# Substitutions in a nanobody against a bacterial VOC domain-containing protein

The target is a VOC domain-containing protein from bacteria, and the binder is a nanobody.

Target sequence: MKFNHQALLVNDLNLSGDFYRDILGLEEIEVGAGQNPPKRWFKNNQGIEMHLIFTKQKLSVLPKGIHMAFTAKNFDEFINHLKNKNIKFSNWKGDEYKIQIRNDGYKQIFFQDPQGYWIEVRQY

Starting nanobody, the first parent sequence: QVQLQESGGGLVQAGGSLRLSCAASGRTFSIFYMGWFRQAPGKEREFVAAVYVPLGRTYYADSVKGRFTISRDNAKNTVFLQMNSLKPEDTAVYYCAGSSGLRFSGGSEDYDYWGKGTQVTVSS

Backbone model:
């Protein structure tokens, strides 16, 4: 089985889509499905897709253990990007602006998108 | 701890313009939305305008659309409210506000940080 895509329900498609495009640097692509409900699709540099799907339904905030993880091409540059955009990030336990150092020595951080979904960004 | 300080209020004739400023200091990375509320005597505090700090998306009350412009200085944690075509009904104390919420709200109860306010008086 190959990993194909992640789909996320969002209440604000424009804000969430702009977040993944401009903060995470994902490439927006044409939606290959019906436009009802409205959707925005993205891909990473490997062609793996992420699909945002609009909903009016009230959505619960998921725990941090349910998250997507991304590898940054340049981790330190991405950290500076988040700081410049005034986006709070933390280590696993939630210490603000602390970077998690894994046992293997690799760096990782956690933050939330506008919907409240948890995102991990890691060095490798 | 965030501190907000407004400036730029004053007396102006109807049809005139004013520019309000709000400087934020302290742990400003906690603020996802910065904006303005106003309160006229005997009335409830009402939403005027806000900006989503990470991406600069703006929000306006219907009563000020096309007349007021909110903007942010990317380098200085400062938000401005350019008020044009002022009317006597715009007379109020204008409050700067900040929210740590992930989603936009026009409700004053969802804002965590408040300035002391600056008086704007529009004479006929």
């Amino acid at each position: 089985m190959k990993f194909n895509h992640q789909a996320l329900l969002v209440n604000d498609l424009n804000l969430s889509g702009d977040f993944y495009r401009d903060i995470l640097g994902l490439e927006e692509i044409e939606v290959g499905a019906g436009q009802n409900p409205p959707k925005r699709w993205f891909k990473n540099n490997q062609g793996i897709e992420m699909h945002l799907i609009f909903t009016k339904q009230k959505l619960s905030v998921l725990p941090k253990g349910i998250h997507m993880a991304f590898t940054a091409k340049n981790f330190d540059e991405f950290i500076n990007h988040l700081k410049n955009k005034n986006i709070k990030f933390s280590n696993w336990k939630g210490d603000e602006y602390k970077i998690q150092i894994r046992n293997d020595g690799y760096k990782q951080i956690f933050f939330q998108d506008p919907q409240g979904y948890w995102i991990e960004v890691r060095q490798y | 701890q965030v501190q907000l300080q407004e400036s730029g209020g004053g007396l102006v004739q109807a049809g005139g313009s004013l520019r309000l400023s709000c400087a934020a200091s302290g742990r400003t990375f906690s603020i996802f939305y910065m904006g303005w509320f106003r309160q006229a005597p005997g009335k409830e505090r009402e939403f005027v305008a806000a900006v989503y700090v990470p991406l600069g998306r703006t929000y306006y009350a219907d009563s000020v659309k096309g007349r007021f412009t909110i903007s942010r200085d990317n380098a200085k944690n400062t938000v401005f409210l350019q008020m044009n075509s002022l009317k006597p009904e715009d007379t109020a104390v204008y409050y700067c506000a900040g929210s740590s919420g992930l989603r936009f709200s026009g409700g004053s109860e969802d804002y965590d940080y408040w300035g002391k306010g600056t008086q704007v008086t529009v004479s006929s």

Every structure below is a computed model, and every verdict on binding is likewise a computed prediction, not a measurement. Residues are numbered sequentially along each chain, and "the parent sequence" always means the best design so far.

1. Take the substitutions Y33N and V53I together. In the parent sequence, Y33 in CDR1 makes only slight contact with target L15, and V53 in CDR2 packs against target N86. I need a binder at least as good as the parent sequence. Does this variant clear that bar? No, it is predicted to fall short, and the parent sequence is kept. N33 has no lasting contact with the target, while I53 still rests on N86. Binder R57 gains a salt bridge with target D18 and packing on N14, and F32 gains packing on K88, but F29 no longer packs on E96. One plausible reason is that a small polar asparagine offers leucine less than an aromatic ring does, though the two substitutions are not separated.

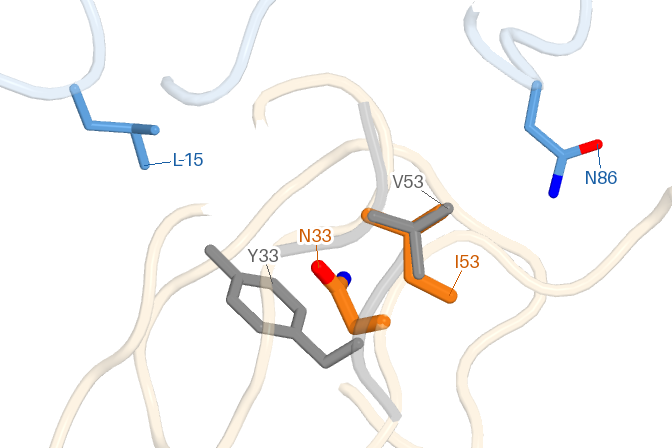
Close-up of Y33N and V53I, with the old side chains in gray, the new ones in orange, and target residues L15 and N86 in blue. The close-ups each come from a single predicted structure, whose polar contacts are dashed; a bond that most other predictions lack is treated as absent in the text.

2. P54 sits in CDR2 and packs against target I87. Assess whether P54K damages binding to the target. It does: predicted binding suffers badly, and the parent sequence stays in place. The model finds no placement for this variant that can be trusted, so the contacts of K54 cannot be read. A likely reason is charge, since lysine replaces a compact nonpolar residue near target K85 and K88, which are themselves positive.

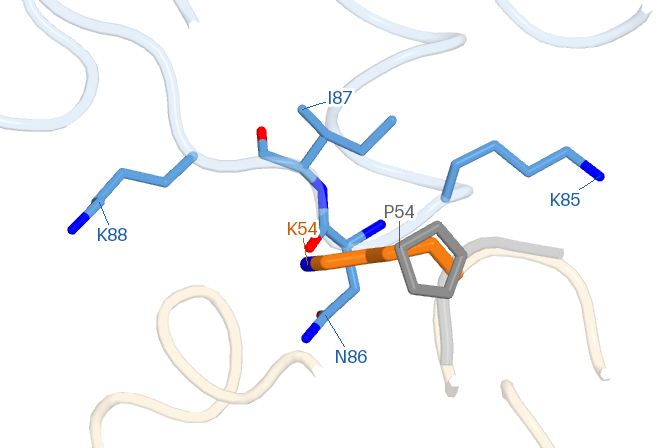
Close-up of P54K, laid onto the earlier design's pose, with target residues K85, N86, I87 and K88.

3. Now combine Y33W in CDR1 with S100E in CDR3. Y33 only grazes target L15, and S100 has no lasting contact. Describe the change in predicted affinity resulting from the pair. Predicted affinity rises, and this variant becomes the parent sequence. W33 now packs fully on L15, whereas E100 still finds no steady partner. Nearby, binder Y52 adds packing on target P114, and R57 adds packing on N14 and L15. Two contacts disappear: the backbone hydrogen bond from T28 to N86 and the packing of F29 on E96. The larger aromatic surface of tryptophan probably suits L15, but the share owed to S100E is unknown.

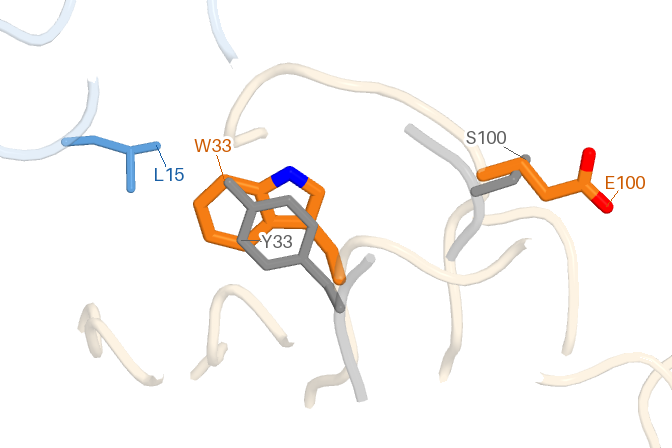
Close-up of Y33W and S100E, with target residue L15.

4. F29 in CDR1 packs on target Y97, and G106 in CDR3 touches nothing steadily. Does the variant carrying F29M and G106P do at least as well as the parent sequence? Yes, and it is predicted to surpass it, so it is carried forward. M29 packs on both N86 and Y97, and its backbone forms a hydrogen bond to Y97. P106, like the glycine before it, has no steady contact. The broader contact of the nonpolar methionine may explain the gain, though a contribution from P106 cannot be excluded.

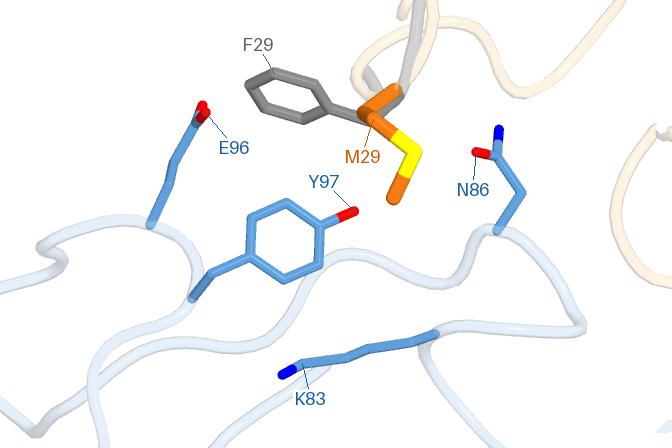
Close-up of F29M, with target residues K83, N86, E96 and Y97.

5. Consider I31P in CDR1 with R103I in CDR3. The backbone of I31 hydrogen-bonds to target N86. The side chain of R103 hydrogen-bonds to the backbone of L59 and Q115 and also packs on Q115. Do these substitutions damage binding to the target? They do: the predicted loss is large, and the parent sequence is unchanged. P31 has no steady contact, and I103 only brushes P114 and Q115. A new salt bridge between binder E100 and target K88 does not rescue the variant. Isoleucine cannot replace arginine's charge or side-chain hydrogen bonds, which may account for part of the fall; the share due to I31P is unresolved.

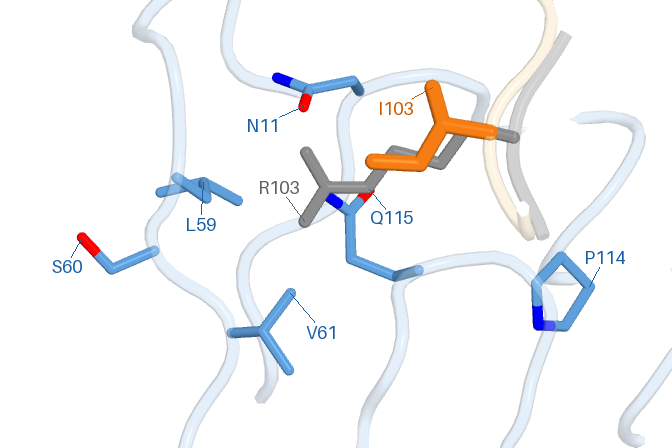
Close-up of R103I, with target residues N11, L59, S60, V61, P114 and Q115.

6. R103Y tests the same CDR3 position alone, starting from the same arginine contacts with L59 and Q115. What happens to predicted affinity? It falls sharply, and the parent sequence remains. Yet Y103 is far from idle: it packs on P114 and Q115, and its side chain hydrogen-bonds to the backbone of Q115. Elsewhere, the T28 backbone regains its hydrogen bond to N86, and M29 packs on K83. The contacts alone do not explain so large a drop; loss of the positive charge is a possible reason.

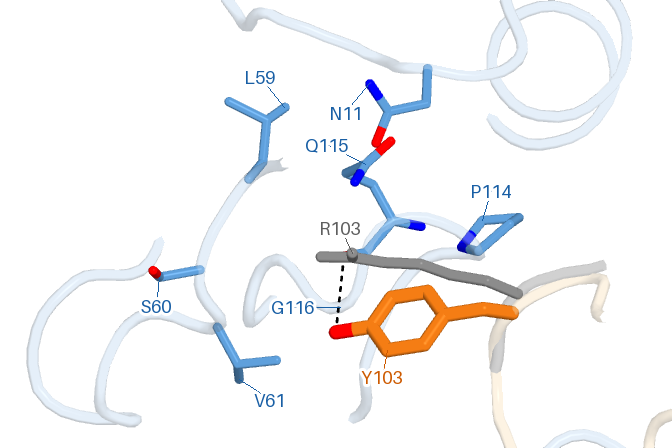
Close-up of R103Y, with target residues N11, L59, S60, V61, P114, Q115 and G116.

7. Keep the charge at that position but change its carrier: R103K. The arginine being replaced bonds to the backbone of L59 and Q115 and packs on Q115. Is this variant at least as good as the parent sequence? Yes, it is predicted to match it, though without a gain, so R103 is retained. K103 hydrogen-bonds to target N11 instead and still packs on Q115. That two positive residues perform alike through different hydrogen bonds suggests that the charge matters more than any one of those bonds.

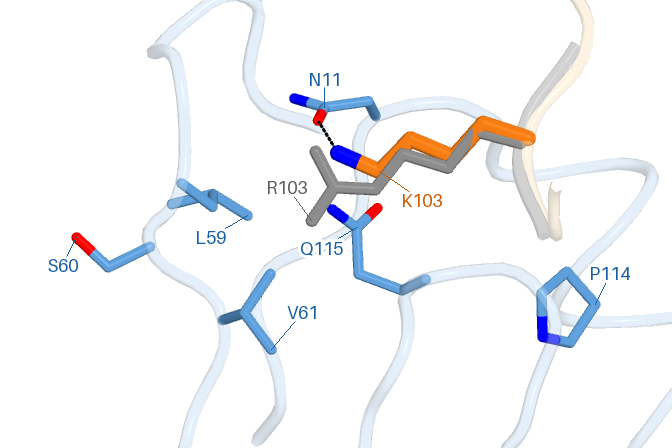
Close-up of R103K, with target residues N11, L59, S60, V61, P114 and Q115.

8. L102 in CDR3 packs on target Q112. Assess whether L102V, a modest trimming of the side chain, damages binding. It doesn't; predicted binding improves, and V102 enters the parent sequence. V102 packs on the same Q112. Binder Y59 gains packing on target D12, while E100 now lies near E96, a residue of like charge. The direct contact hardly changes, so the gain is not well explained; the smaller side chain may simply fit better.

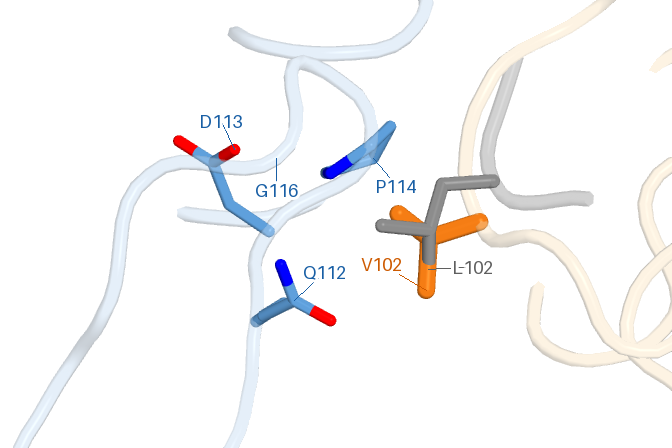
Close-up of L102V, with target residues Q112, D113, P114 and G116.

9. Y59 in CDR2 both packs on and hydrogen-bonds to target D12. Describe the change in predicted affinity resulting from Y59E. Predicted affinity falls steeply, and the parent sequence stands. E59 places a negative charge close to the negative D12. Binder R57 shifts its salt bridge from D18 to D12 and gives up its packing on N14. Repulsion between the two acids is the likely reason.

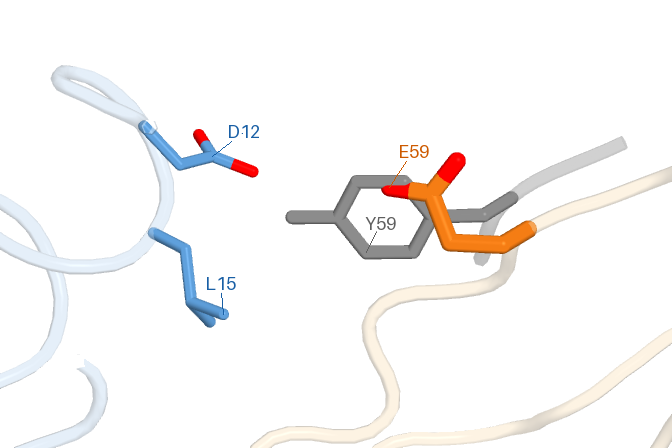
Close-up of Y59E, with target residues D12 and L15.

10. F32 in CDR1 packs on target I87 and K88. F32Y keeps the ring and adds a hydroxyl. Does the variant hold the standard of the parent sequence? Yes, it is predicted to match it, but F32 stays. Y32 keeps both packing contacts, and its side chain adds a hydrogen bond to the backbone of K88. The shared aromatic ring probably does most of the work, since the extra bond brings no predicted benefit.

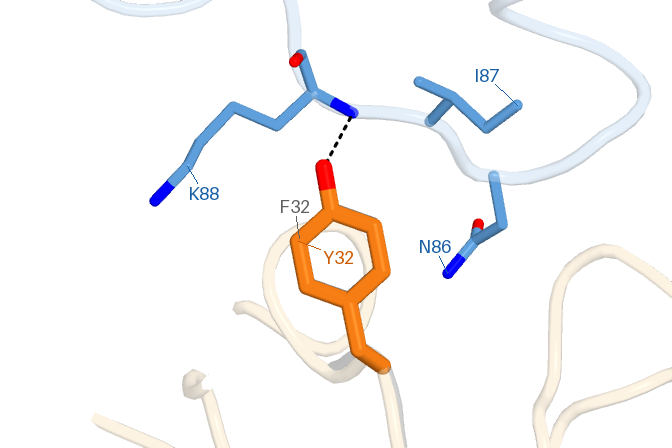
Close-up of F32Y, with target residues N86, I87 and K88.

11. Pair S30F in CDR1 with R103L in CDR3. S30 hydrogen-bonds to target E96; R103 now bonds through its side chain to the backbone of L59 and packs on V61 and Q115. Is binding damaged? It is: predicted binding suffers, and the parent sequence is kept. F30 packs on K88, E96 and Y97, but L103 retains only its packing on Q115, and the M29 backbone loses its hydrogen bond to Y97. Losing the positive charge at 103 is again a plausible cause, although S30F was changed at the same time.

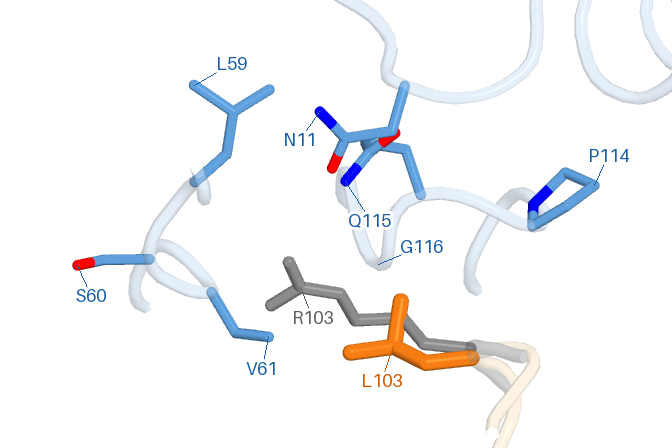
Close-up of R103L, with target residues N11, L59, S60, V61, P114, Q115 and G116.

12. E100 in CDR3 lies near target E96, acid facing acid. What does E100Q, which removes the binder's charge, do to predicted affinity? Predicted affinity holds steady, and E100 is retained. Q100 makes no steady contact with the target. The like charges therefore seem to cost little here.

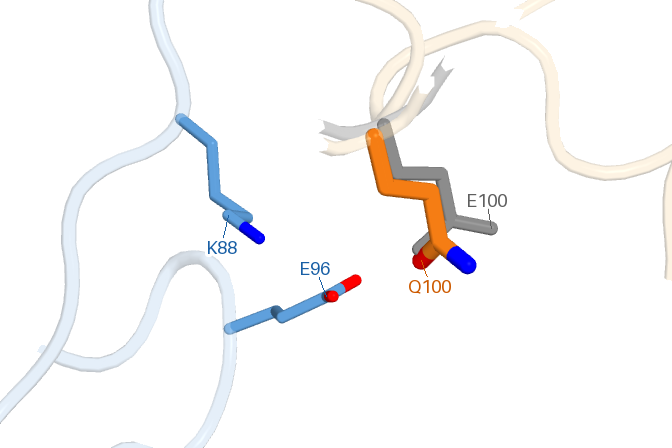
Close-up of E100Q, with target residues K88 and E96.

13. Combine Y52I in CDR2 with R103Y in CDR3. Y52 packs on target L15 and P114; R103 bonds to the backbone of L59 and packs on V61 and Q115. Could this variant equal the parent sequence? No, it is predicted to fall far short, and the parent sequence remains. Neither new residue has a placement reliable enough to describe. R103Y was also predicted to be very harmful alone, in an earlier parent sequence, so it may explain much of the loss; the effect of Y52I stays open.

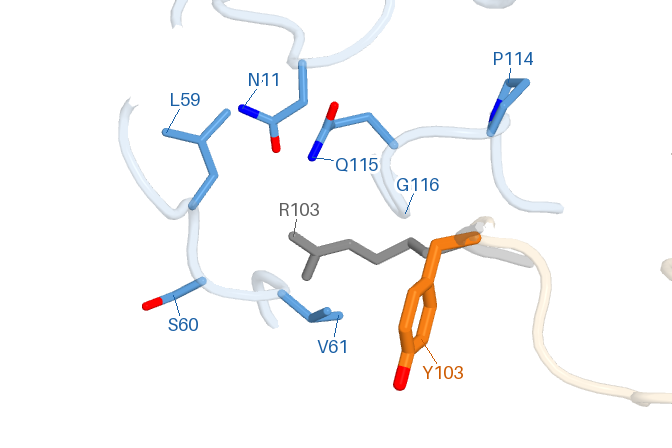
Close-up of R103Y, laid onto the earlier design's pose, with target residues N11, L59, S60, V61, P114, Q115 and G116.

14. Return to Y59, which packs on and hydrogen-bonds to target D12. Assess whether Y59F, which strips away the hydroxyl, damages binding. It doesn't; predicted binding is stable, and Y59 is kept. F59 packs on D12 and L15. The aromatic ring appears to be enough, with the hydrogen bond dispensable.

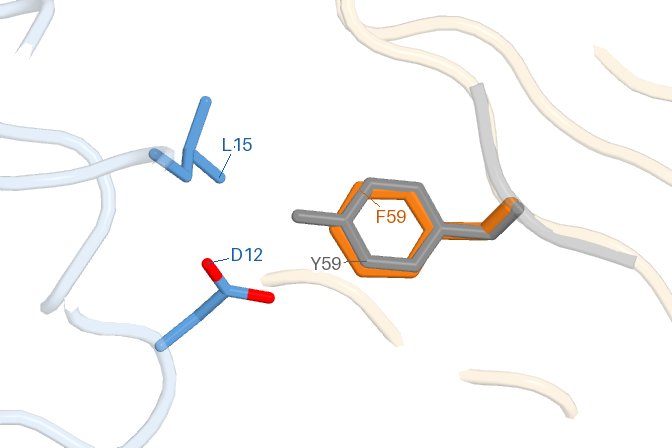
Close-up of Y59F, with target residues D12 and L15.

15. T28 in CDR1 makes only marginal contact with target N86. Describe the change in predicted affinity resulting from T28I. There is essentially none, and the parent sequence is left as it was. I28 touches N86 just as lightly, so a side chain with so little contact probably has little influence.

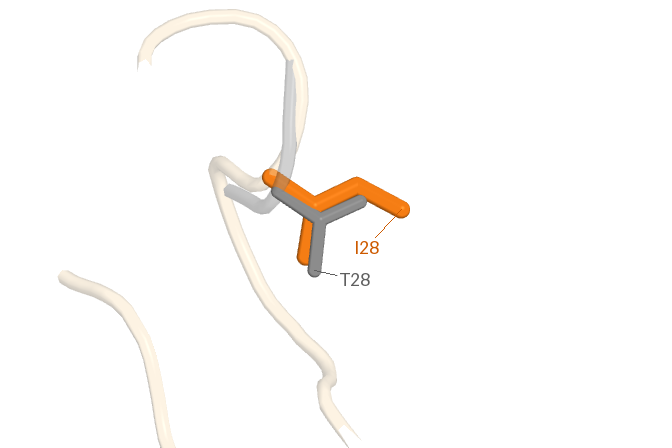
Close-up of T28I, where no target residue is close enough to be drawn.

The best design overall carries F29M, Y33W, S100E, L102V and G106P, and is predicted to bind far better than the starting nanobody.

Final sequence: QVQLQESGGGLVQAGGSLRLSCAASGRTMSIFWMGWFRQAPGKEREFVAAVYVPLGRTYYADSVKGRFTISRDNAKNTVFLQMNSLKPEDTAVYYCAGSEGVRFSPGSEDYDYWGKGTQVTVSS

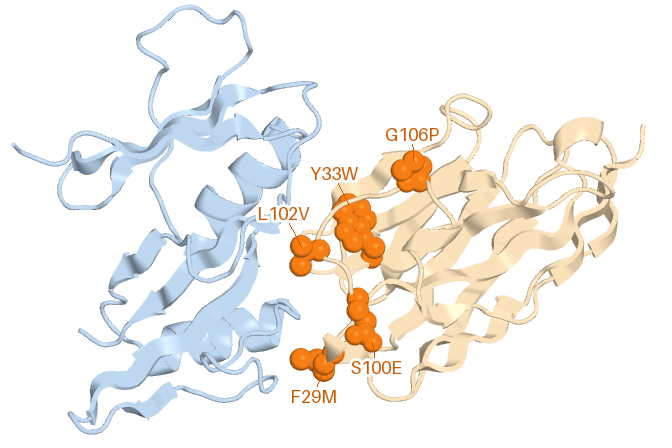
The whole final complex, with the target in pale blue, the binder in pale orange, and the side chains that differ from the start as orange spheres.

What does this target want from a binder? The predictions most clearly favor a positive side chain at 103, beside L59, V61 and Q115: arginine and lysine do equally well, tyrosine alone does much worse, and isoleucine and leucine appear only in losing pairs. At 59, beside D12, they favor an aromatic ring and warn against an acid. At 32, either phenylalanine or tyrosine serves over I87 and K88. At 54, proline against I87 is preferred, and lysine is to be avoided near K85 and K88.

Other lessons are softer. Tryptophan at 33 over L15 and methionine at 29 over N86 and Y97 look favorable, but each arrived with a second substitution. Valine at 102 is favored over leucine for reasons the contacts do not settle. Positions 28 and 100 tolerate the single substitutions tried. In the final model, R27 pairs with E96, R57 pairs with D18, and L55 packs on D18, F19 and I23; these contacts look worth keeping, but no substitution tests them.